Engineer: This site on a Haemophilus phage tail protein mixes exposed aromatic rings, charged side chains and the bare backbone of a strand and loop. A minibinder has to cover the greasy parts while replacing the water that polar groups give up.

The target is: MLIHNEVRNEIVTLIKNNIPEIGNVYNGRAFFTSLKQQLPAISVFLDDAECDFKVMGESEWQAELNISIFLPYSEGEPNIDRIAEKVNSLITFTGYRHIQFVRGIQYRYGYDEDNASWMNGTLSYLIEYGRAPIK

The starting binder, 69 residues long, is: SEVRRFTMEVEGRDVEIEARRRDDHVLVELRFGNDTAHANLRAADLREFDAESIKRPVYRYAERALEPR

Analyst: Every structure and binding effect here is predicted, not measured. The binder's fourth strand pairs with the target's backbone at Q100 and V102. Its second and third strands face the target loop around F93, while its helix lies over the target's F101 and reaches E128.

Engineer: What does F to H at position 32, in the third strand, do?

Analyst: The mutant ranks better and becomes the incumbent. Binder F32 only grazes the target's R103, and the smaller, more polar histidine makes no lasting contact. Binder R69 settles against R103, while binder A65 leaves the target's F101. Any benefit seems indirect.

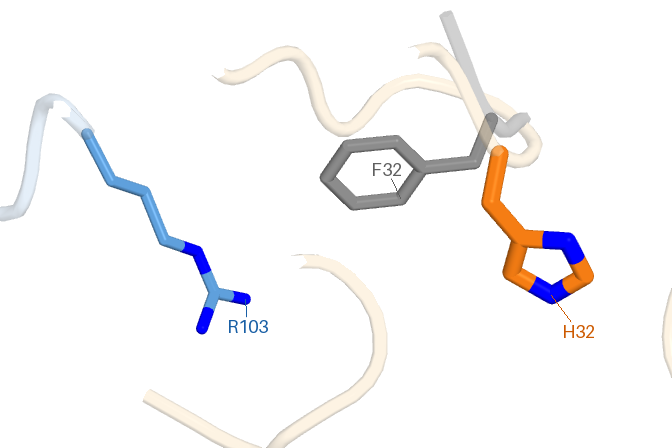
F to H at position 32 near the target's R103, with the old side chain gray, the new one orange and target residues blue. The close-ups each come from a single predicted structure, whose polar contacts are dashed; some don't hold up in repeat predictions, and the text doesn't count them.

Engineer: How about R to F at position 22, R to M at 42, Y to E at 61 and E to R at 67, together?

Analyst: That ranks far worse, with no reliable placement on the target. In the incumbent, binder R22 and R42 touch the target only lightly, but Y61 rests on the target's Q100 and F101, and E67 makes a backbone hydrogen bond to R103. Swapping a ring for a charge beside F101 may be costly, though no edit can be singled out.

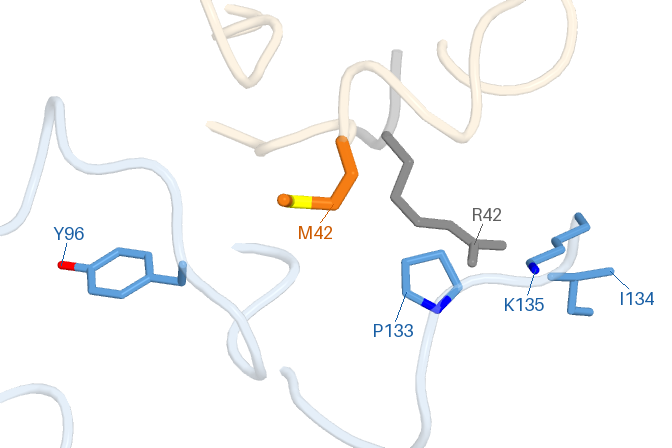
R to M at position 42, with the target's Y96, P133, I134 and K135.

Engineer: And R to D at position 60, in the helix?

Analyst: It ranks worse. Binder R60 forms a salt bridge with the target's E128, which a short, negative aspartate cannot replace. Binder R64 moves against E128 but loses its hydrogen bond to the target's Q62. This acidic spot probably prefers a long, positive partner.

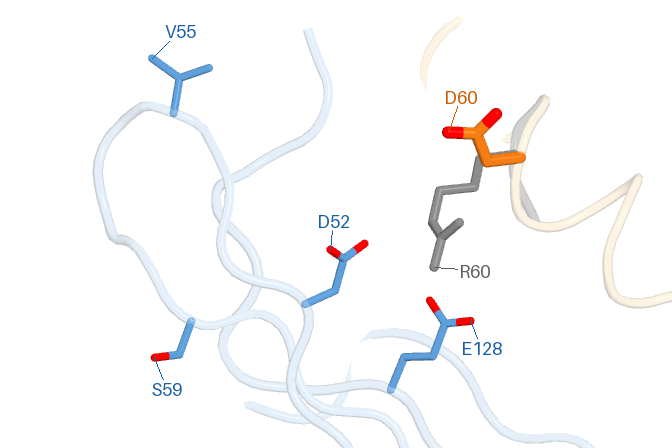
R to D at position 60, with the target's D52, V55, S59 and E128.

Engineer: Suppose we combine R to A at position 20, R to G at 60, Y to L at 61 and R to L at 69.

Analyst: The combination ranks far worse. Binder position 20 has no stable contact either way. Glycine gives up the salt bridge to the target's E128, L61 keeps F101 but loses Q100, and L69 adds I105 to its contact with R103. Binder R64 also lets go of Q62 and F101 and nears the target's positive K54. The helix's combined losses plausibly outweigh the new greasy contact.

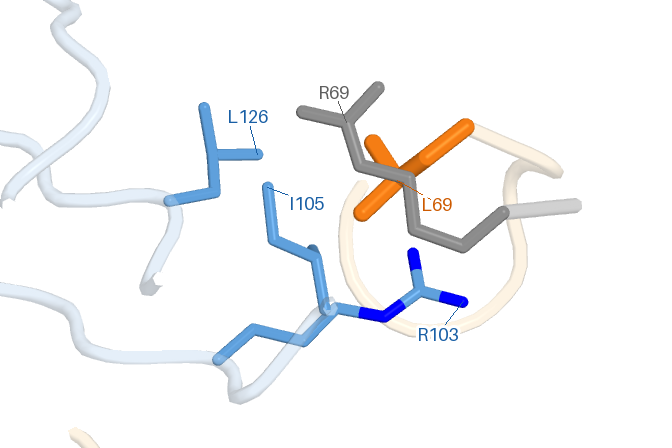
R to L at position 69, with the target's R103, I105 and L126.

Engineer: What about N to M at position 40, in the fourth strand?

Analyst: This one ranks worse. Binder N40 uses its amide to hydrogen-bond to the target's backbone at Y96 and I99. Methionine keeps the main-chain pairing with Q100 and leans on Y96, but its side chain makes neither bond, probably leaving those backbone groups unsatisfied.

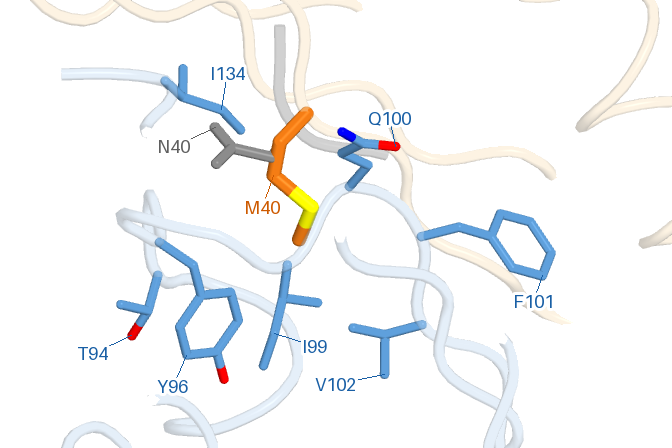
N to M at position 40, with target residues including Y96, I99 and Q100.

Engineer: On the same strand, what comes of H to Y at position 38?

Analyst: The ranking is about the same, so the incumbent stays. Both residues touch the target's T92 and pair with V102 through the backbone. The longer tyrosine also reaches the target's F93, and binder R60 gains a salt bridge to the target's E60, without a clear net benefit.

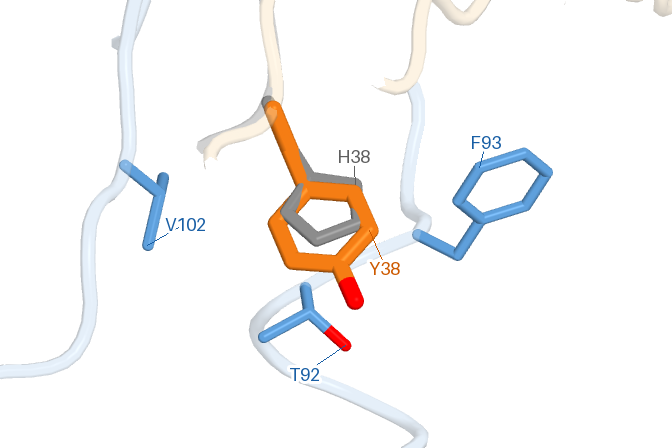
H to Y at position 38, with the target's T92, F93 and V102.

Engineer: Take A to V at position 39, Y to E at 61, R to Y at 64 and R to M at 69.

Analyst: Together they rank far worse, and no trustworthy pose emerges. In the incumbent, binder A39 skims the target's Q100 and F101, Y61 covers both, and R69 lies against R103. Binder R64 hydrogen-bonds to Q62 and R103, touches F101 and forms a salt bridge with E128, which tyrosine cannot do. The helix may lose its footing, but the blame cannot be divided.

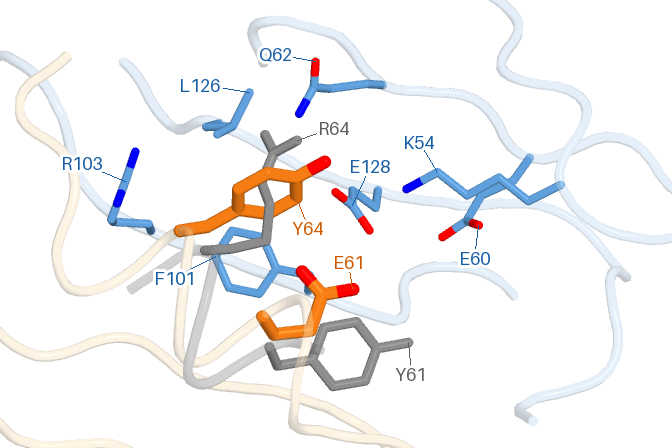
R to Y at position 64 and Y to E at 61, with target residues including Q62, F101, R103 and E128.

Engineer: What if the only edit is Y to N at position 61?

Analyst: Worse is how it ranks. Asparagine still touches the target's F101 but no longer Q100, and binder R60 loses its salt bridge with E128. That suggests a broad ring here both covers the target's strand and helps seat the helix.

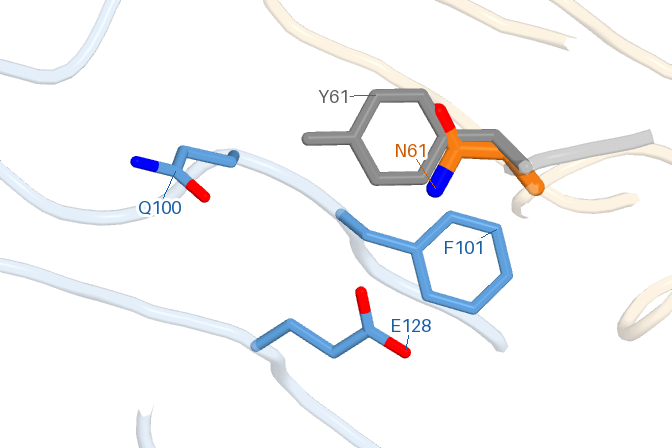
Y to N at position 61, with the target's Q100, F101 and E128.

Engineer: How does L to P at position 27, in the third strand, fare?

Analyst: It ranks better, giving a new incumbent. Binder L27 touches the target's T94, while proline has no persistent contact. Binder H25 and N40 leave G95, and N40 loses its bond to Y96. Meanwhile binder D24, N40 and R42 gain contacts with the target's K135, I134 and A132, respectively. Proline usually disrupts strands, so a local reshaping is conceivable, but the contacts don't settle why it helps.

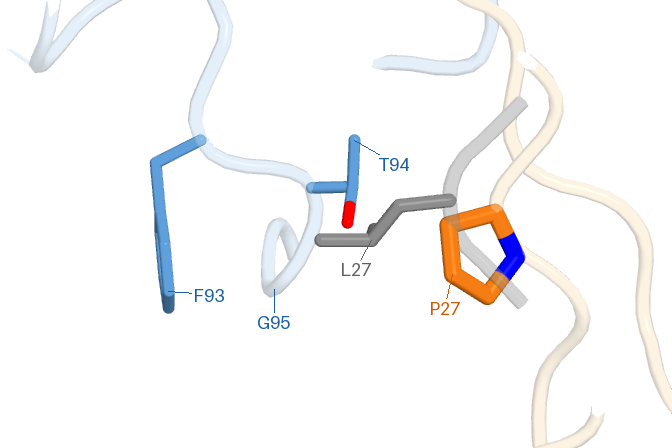
L to P at position 27, with the target's F93, T94 and G95.

Engineer: Now consider H to F at position 25, E to K at 29, H to Y at 38 and Y to F at 61.

Analyst: This mutant ranks better and takes over as incumbent. Binder F25 lies along the target's G95, Y96 and R97, where histidine touched K135. Binder K29 reaches the target's F93, as glutamate did not, and so do Y38, E18, R20 and P27. Binder F61 covers Q100 as well as F101, while some contacts around the target's P133 to K135 disappear. Surrounding the exposed F93 ring is a plausible gain, but credit belongs to the set, especially as Y38 alone made little difference earlier.

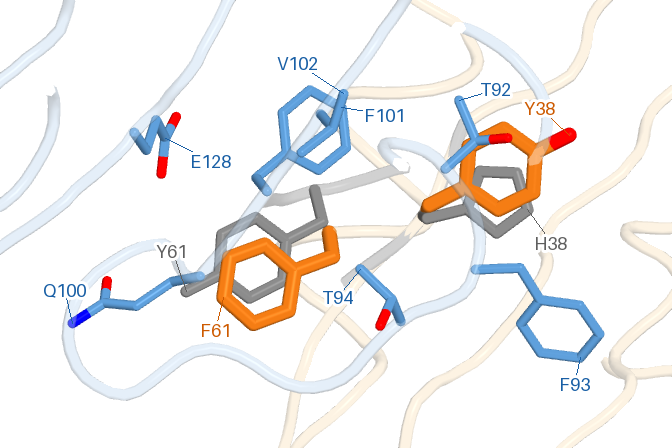
H to Y at position 38 and Y to F at 61, with target residues including T92, F93, Q100 and F101.

Engineer: What happens with K to F at position 29?

Analyst: It ranks far worse. Binder K29 lies against the target's F93, but phenylalanine finds no lasting contact. Binder E18 also leaves F93, and N40 loses its bond to the I99 backbone. A flexible chain with a positive tip may fit against that ring where a rigid one cannot.

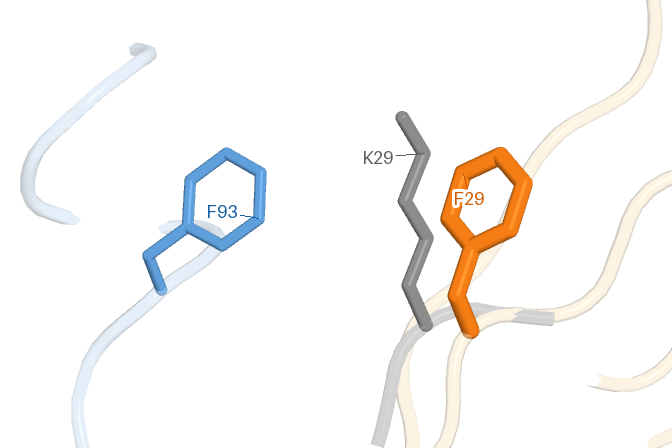
K to F at position 29, with the target's F93.

Engineer: And A to L at position 39, in the fourth strand?

Analyst: The result is a far worse ranking and a shifted pose. Binder A39 sits just within reach of the target's Q100 and F101, whereas leucine ends up brushing T94 and G95. Binder R60 loses Q100 and E128, and F61 loses Q100. There appears to be little room for bulk here.

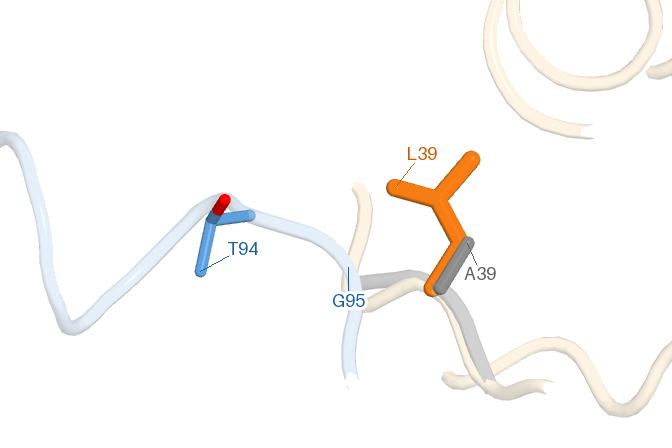
A to L at position 39, with the old binder laid onto the new pose and the target's T94 and G95 drawn.

Engineer: What about D to G at position 23, in a loop?

Analyst: The ranking is essentially unchanged, and the incumbent is kept. Neither residue holds a contact with the target, which fits the indifference to losing a charge.

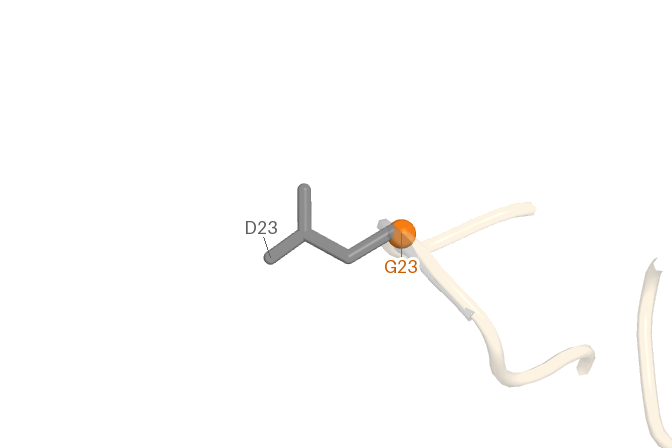
D to G at position 23, with no target residue close enough to be drawn.

Engineer: Where does P to I at position 27 land?

Analyst: It ranks worse. In this incumbent, binder P27 touches the target's F93 and T94, and isoleucine does too. However, binder E18 and K29 lose F93, and F25 loses R97. Since proline also outranks leucine, its compact shape or backbone constraint may matter more than greasy bulk.

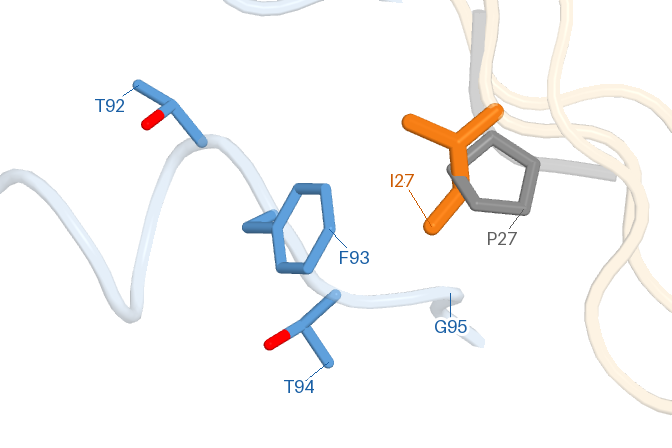
P to I at position 27, with the target's T92, F93, T94 and G95.

Engineer: And K to H at position 29?

Analyst: That mutant ranks far worse. Histidine fails to keep lysine's contact with the target's F93, binder E18 and R20 come away from it too, and F25 loses the target's Y96. Like phenylalanine, histidine lacks lysine's reach and dependable positive charge, which may be what organizes this patch.

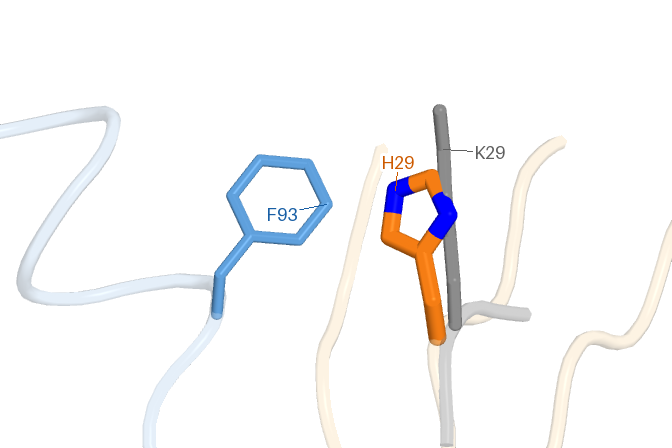
K to H at position 29, with the target's F93.

Engineer: How does A to K at position 37, in the fourth strand, do?

Analyst: It ranks far worse, and the binder has no dependable docked position. Binder A37 nestles against the target's F101 and R103. Lysine would likely crowd that spot and bring a positive charge up to the arginine.

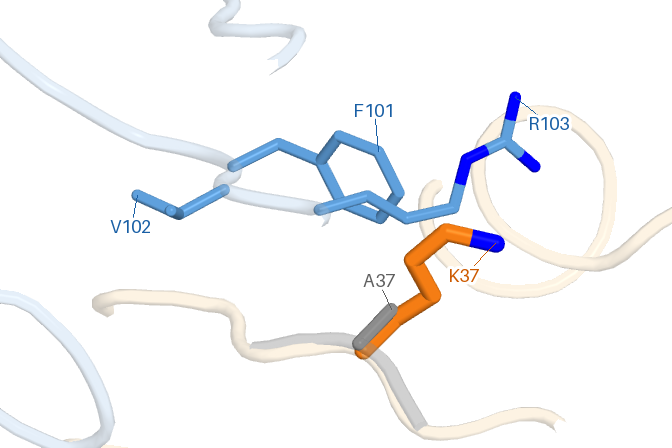
A to K at position 37, laid onto the earlier design's pose, with the target's F101, V102 and R103.

Engineer: Which design comes out best overall?

Analyst: The incumbent carrying H32, P27, F25, K29, Y38 and F61. It ranks far better than the start, and its interface is predicted with confidence.

Its sequence is: SEVRRFTMEVEGRDVEIEARRRDDFVPVKLRHGNDTAYANLRAADLREFDAESIKRPVYRFAERALEPR

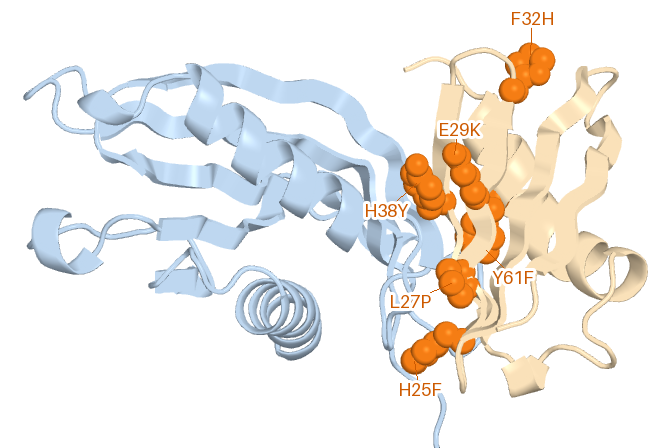
The final complex, with the target pale blue, the binder pale orange and side chains that differ from the start as orange spheres.

Engineer: So what does this target want from a binder?

Analyst: The predictions favor a strand paired with the target's Q100 and V102, with small alanines at binder positions 37 and 39 and asparagine at 40 to satisfy the loop backbone. On the helix, they favor an aromatic ring at 61 over the target's F101 and arginines at 60 and 64 facing E128, though the case for 64 rests on its contacts and a combined mutant. Around the target's F93, they favor proline at 27 and lysine at 29, accompanied by F25 and Y38, whose separate value is uncertain. They disfavor bulk at 37 or 39, phenylalanine or histidine at 29, a greasy substitute at 40, an acid at 60 and a small polar residue at 61.